The site on this acyl carrier protein from Sphingomonadales mixes oily helical side chains with charged ones. A nanobody binding here faces a chemical problem: it must cover nonpolar surface without stranding the neighboring charges away from water or a partner. The structures are models, and every effect on binding comes from calculation rather than experiment.

Target: MIADVLGLEAATVNEFTPETGLFGHLPELDSMAVAGLLTEMEDRLGFIIEDDDVDGEMLETYGGLLEFAHTKRVEA

Starting nanobody: QVQLVESGGGSVQPGESLRLSCQASGRIALIVAMAWYRQAPGKQRELVARISILGRLEYGDSAWGRFTISRDNTRNTVYLQMTSLNVEDTAVYYCNGWLLSPLDVFDLEEYWGRGTQVTVSS

Numbering runs sequentially along each chain, not by an antibody scheme. All mutations lie in the binder's CDR loops.

## Variant 1

What does S52L/V105I, in CDR2 and CDR3, do to the starting design?

Prediction: The variant is far more likely to bind, by the model, and becomes the current lead. Binder Val105 only grazes target Asn14, whereas Ile105 nestles among target Ile2, Met41, Leu65, Leu66 and Ala69, its backbone hydrogen-bonding to Tyr62. Binder Leu52 gives up serine's hydrogen bond to target Glu67 but lies against Glu67 and His70. Burying more nonpolar surface plausibly helps, though neither mutation is tested alone.

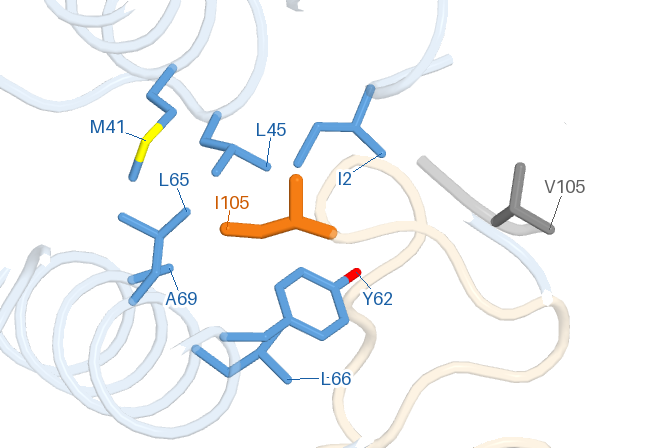
V105I near target Ile2, Met41, Tyr62 and Leu66, with the old binder overlaid on the new pose (old side chain gray, new orange, target blue). The close-ups each come from a single predicted structure, whose polar contacts are dashed; a bond that most other predictions lack is treated as absent in the text.

## Variant 2

How does I53L/L103K, in CDR2 and CDR3, compare?

Prediction: The pair is predicted to impair binding, so the lead stands. Binder Leu53 keeps isoleucine's contacts with target Pro18, Gly63 and Glu67, adding Leu66 and a backbone hydrogen bond to Glu67. However, binder Lys103 loses leucine's hold on target Asn14, which may outweigh that gain.

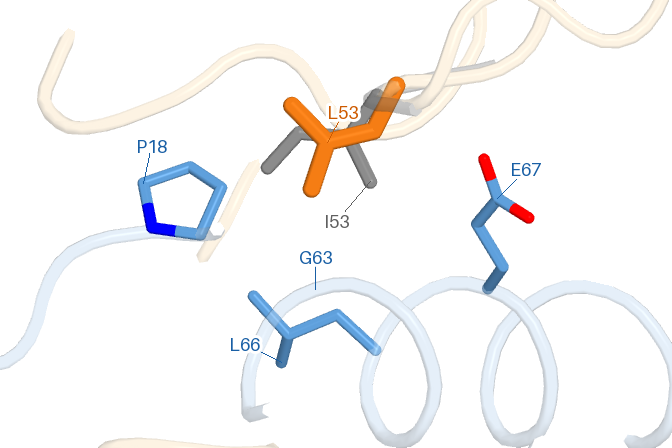
I53L beside target Pro18, Gly63, Leu66 and Glu67.

## Variant 3

What follows from R50Q/G55F/I105L, spanning CDR2 and CDR3?

Prediction: Modelled binding is much poorer, and the variant is dropped. Binder Leu105 keeps only target Met41 and Leu65 and loses the bond to Tyr62, suggesting that branching matters in this pocket. Binder Gln50 hydrogen-bonds to target His70, where arginine rested, while Phe55, like glycine, merely brushes target Glu67.

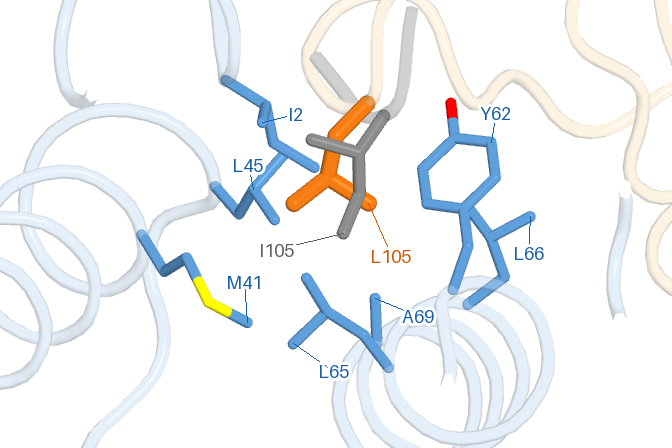
I105L among target Ile2, Met41, Tyr62, Leu65 and Leu66.

## Variant 4

What happens with L30S/L103Y, in CDR1 and CDR3?

Prediction: By the model, this variant is far less likely to bind, leaving the lead unchanged. The binder's leucines touch target Pro18 and Asn14 respectively, but neither replacement finds a lasting partner. Binder Leu54 now reaches target Pro18, while binder Asp104 loses target Met1 and Ile2, hinting at a shifted CDR3.

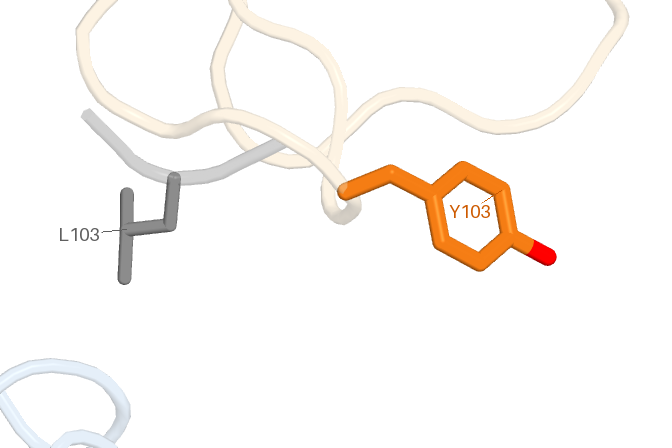
L103Y, with the old binder overlaid on the new pose and no target residue close enough to draw.

## Variant 5

How does CDR1 respond to L30M/V32W?

Prediction: Binding is expected to suffer greatly, so neither mutation is kept. In the lead, binder Leu30 meets target Pro18 and binder Val32 meets target Leu66. Tryptophan may be too bulky here, but the variant cannot be placed reliably enough to tell.

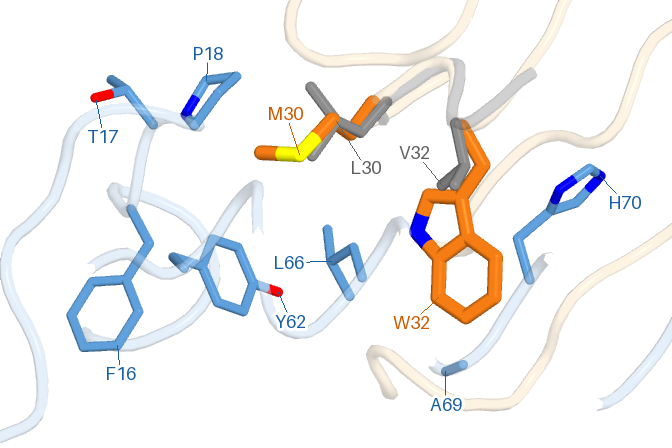
L30M/V32W near target Pro18, Tyr62, Leu66 and His70.

## Variant 6

What about I53L/P102N, in CDR2 and CDR3?

Prediction: This combination is predicted to improve binding and becomes the current lead. Binder Leu53 again adds target Leu66 and the backbone bond to Glu67. Neither proline nor asparagine at binder position 102 holds the target, yet nearby Leu103 gains a backbone hydrogen bond to target Tyr62, which binder Ile105 now also leans against. Removing proline may let the loop settle differently.

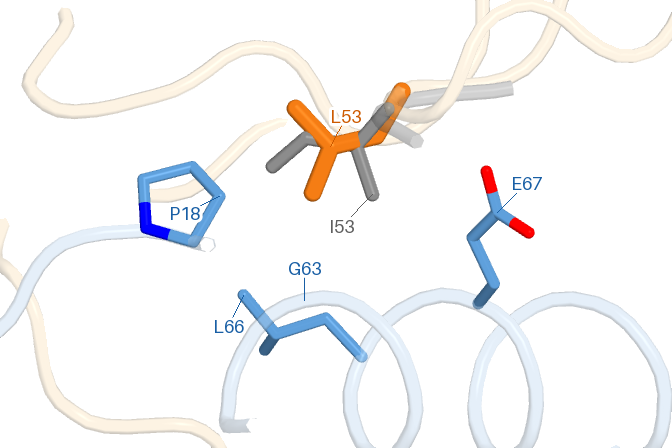
I53L with target Pro18, Gly63, Leu66 and Glu67.

## Variant 7

What does I105L/F106Y do in CDR3?

Prediction: A large loss of binding is computed, and the lead stays. Binder Leu105 touches only target Leu45 and Leu66. Binder Phe106 spans target Met1, Ile2, Val5, Glu40, Met41, Arg44 and Leu45, while Tyr106 retains just Met1 and Arg44. Its new hydrogen bond to Arg44 apparently cannot repay the lost nonpolar contact.

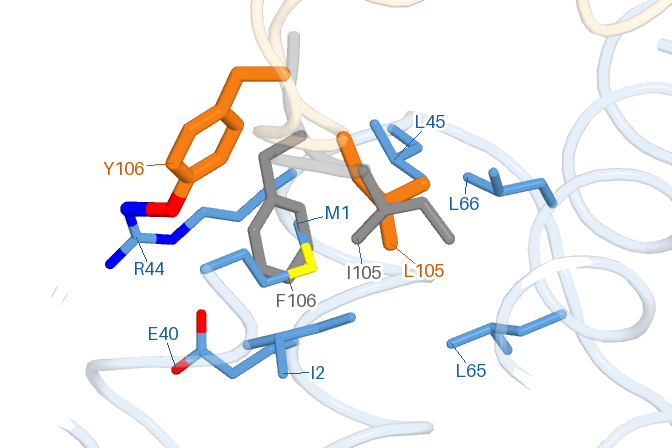
I105L/F106Y near target Met1, Arg44, Leu45 and Leu66.

## Variant 8

How does L53I/L103R, in CDR2 and CDR3, fare?

Prediction: It is less likely to bind, by the model, and is set aside. Binder Arg103 reaches beyond leucine's contacts to target Val13 and Phe16, hydrogen-bonding to the latter's backbone. But binder Ile53 gives up target Leu66 and the Glu67 backbone bond, and binder Ile105 loses target Tyr62. Gains at one position need not offset losses elsewhere.

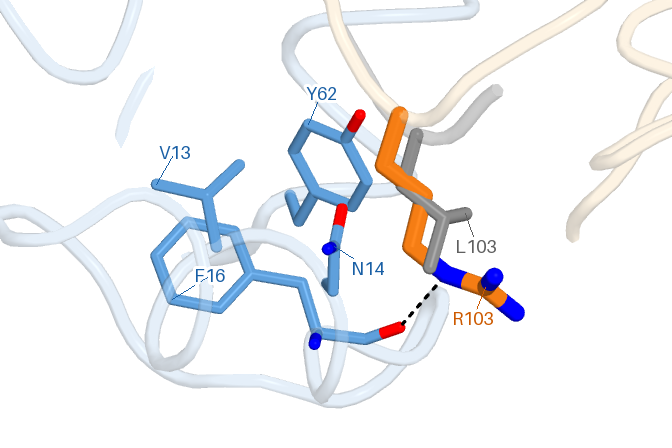
L103R beside target Val13, Asn14, Phe16 and Tyr62.

## Variant 9

What is the effect of L54R/W98Y/S101P, across CDR2 and CDR3?

Prediction: Computed binding improves, making this the current lead. Binder Arg54 preserves leucine's contacts with target Gly63 and Glu67 and adds salt bridges to Glu57 and Glu67. Binder Tyr98 covers target His70, Arg73 and Val74 as tryptophan does, and neither residue at 101 has a stable contact. Charge pairing is a plausible explanation, though it is not isolated.

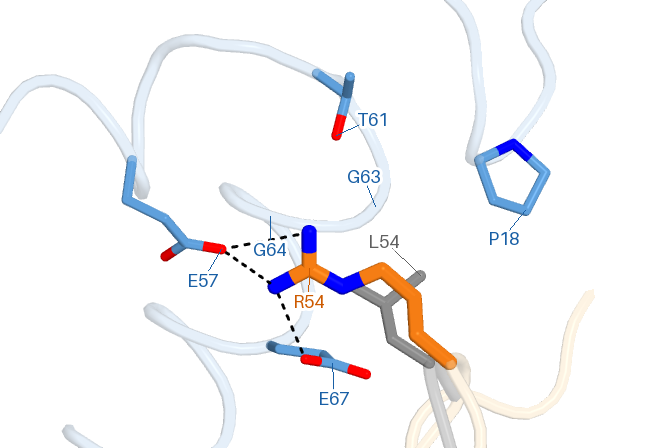
L54R near target Glu57, Gly63 and Glu67.

## Variant 10

Where does R54L/I105V, in CDR2 and CDR3, leave the design?

Prediction: It is far less likely to bind, by the model, so the lead holds. The mutations remove the charge that pairs with target Glu57 and Glu67 and shorten the side chain facing target Leu65 and Leu66. No trustworthy pose emerges, so the new contacts are unknown.

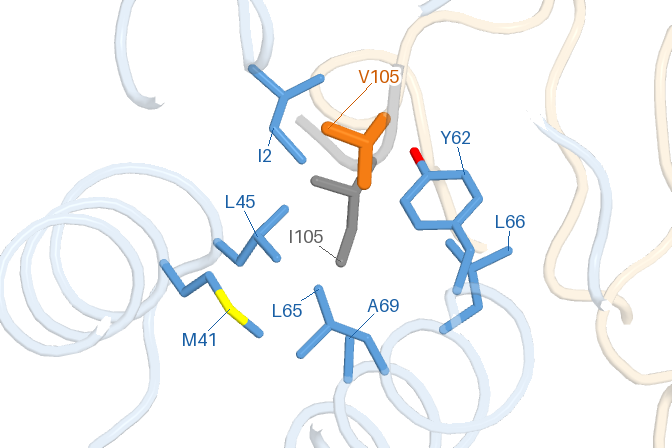
I105V overlaid on the earlier design's pose, near target Ile2, Tyr62, Leu65 and Leu66.

## Variant 11

How does the CDR3 pair I105L/F106Y behave on this lead?

Prediction: It is predicted to impair binding and is not adopted. This time binder Leu105 stays in the pocket, losing target Ala69 but gaining Met41 and Leu45. Binder Tyr106 keeps phenylalanine's contacts and hydrogen-bonds to the backbone of target Leu37. These contacts do not explain the decline.

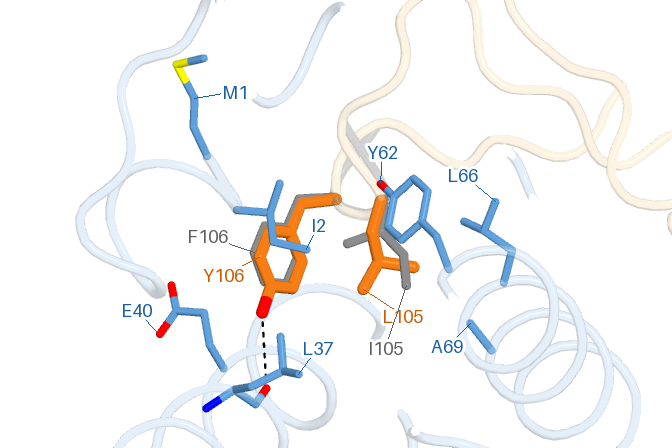
I105L/F106Y among target Met1, Ile2, Leu37, Glu40 and Leu66.

## Variant 12

What does L53F/R54A do in CDR2?

Prediction: The model expects weaker binding, and the lead remains. Binder Phe53 keeps only target Pro18, perhaps because its ring fits poorly against the helix. Binder Ala54 retains the backbone bond to target Glu67 but cannot form salt bridges.

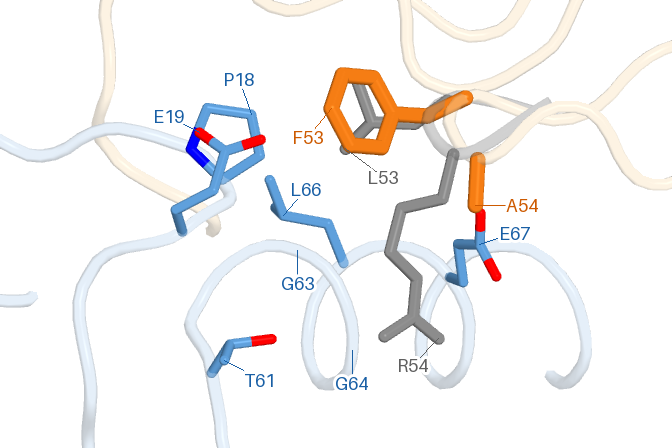
L53F/R54A near target Pro18, Gly63, Leu66 and Glu67.

## Variant 13

What comes of L53K/R54Y/D104E, across CDR2 and CDR3?

Prediction: Predicted binding falls sharply, and the variant is discarded. Lysine puts a charge where binder Leu53 meets target Pro18 and Leu66, and tyrosine removes Arg54's charge. Glutamate lengthens binder Asp104, which hydrogen-bonds to the backbone of target Ile2. Any could contribute, but the pose is too uncertain to say.

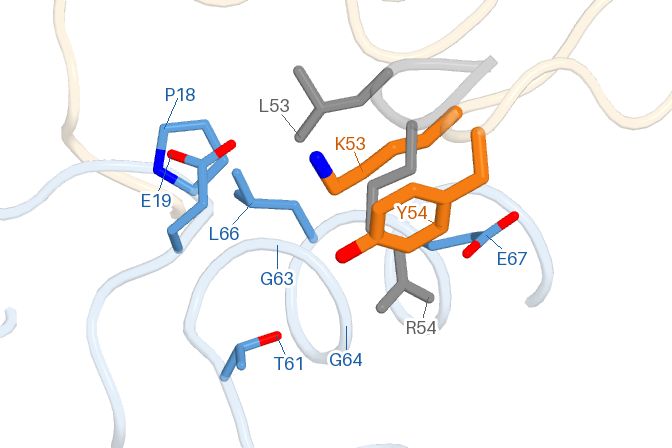
L53K/R54Y near target Pro18, Leu66 and Glu67.

## Variant 14

And L53Y/F106R, in CDR2 and CDR3?

Prediction: Binding is far less likely, by the model, so nothing carries forward. Tyrosine enlarges the side chain facing target Pro18 and Leu66, and arginine brings charge to the largely oily patch around target Ile2, Val5 and Met41. Both may fit badly, though no dependable pose confirms it.

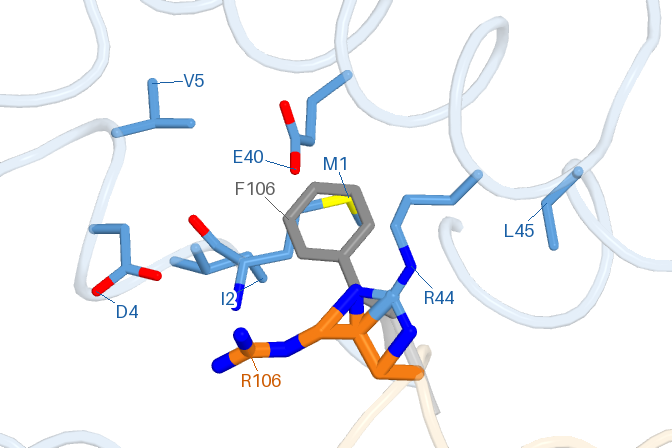
F106R near target Ile2, Val5, Glu40 and Arg44.

## Variant 15

How does L52Y/F106L, in CDR2 and CDR3, perform?

Prediction: These mutations are predicted to impair binding greatly, and the lead is retained. Binder Tyr52 touches target His70 instead of Glu67. Binder Leu106 loses target Ile2 and Val5, suggesting that leucine cannot cover as much as the flat ring.

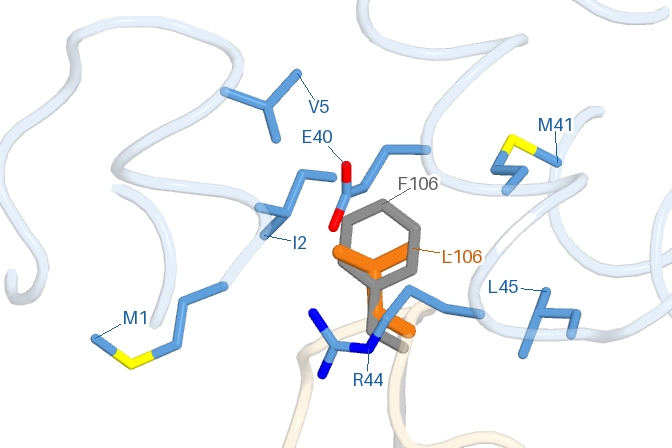
F106L among target Met1, Ile2, Val5, Met41 and Arg44.

## Variant 16

What results from L52S/R54L/I105V, which restores starting residues in CDR2 and CDR3?

Prediction: The variant is much less likely to bind, by the model, and is not kept. Binder Ser52 regains its hydrogen bond to target Glu67, but Leu54 lacks the salt bridges. Binder Val105 only skims target Met1, Ile2, Arg44 and Tyr62, consistent with an underfilled pocket.

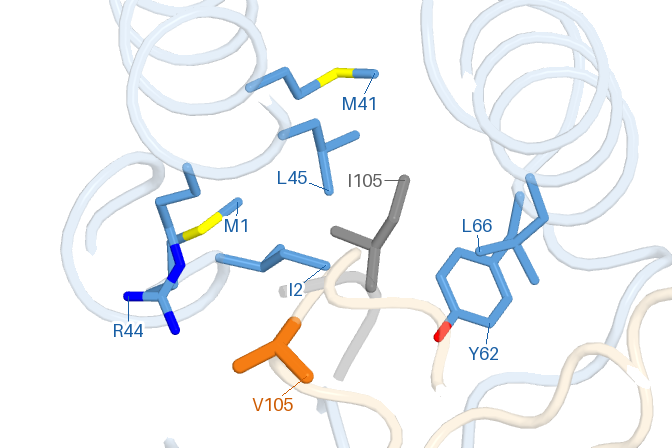
I105V near target Met1, Ile2, Arg44 and Tyr62.

## What this target asks of a binder

The best design is variant 9, carrying S52L/I53L/L54R/W98Y/S101P/P102N/V105I. It is predicted to bind far better than the start, with a confidently modelled interface.

Final nanobody: QVQLVESGGGSVQPGESLRLSCQASGRIALIVAMAWYRQAPGKQRELVARILLRGRLEYGDSAWGRFTISRDNTRNTVYLQMTSLNVEDTAVYYCNGYLLPNLDIFDLEEYWGRGTQVTVSS

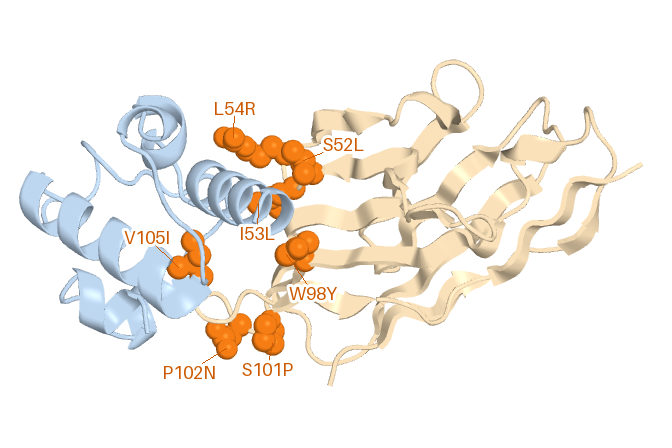
The final complex, with the target pale blue, the binder pale orange and side chains that differ from the start as orange spheres.

Because mutations come in groups, single-position preferences are inferences. In CDR3, the predictions favor isoleucine at 105 for the pocket around target Leu65 and Leu66, and phenylalanine at 106 over target Ile2, Val5 and Met41. Binder Leu103 and Asp104 support them with hydrogen bonds involving the backbone, while an aromatic ring at 98 covers target His70, Arg73 and Val74.

In CDR2, they favor leucines at 52 and 53 against the helix bearing target Glu67, and arginine at 54 to pair with target Glu57 and Glu67. In CDR1, binder Leu30 and Val32 supply modest nonpolar contacts.

The predictions argue against valine or leucine at 105, replacing the binder's Phe106 or Leu103, large rings at 32, 52 or 53, and giving up the positive charge at 54.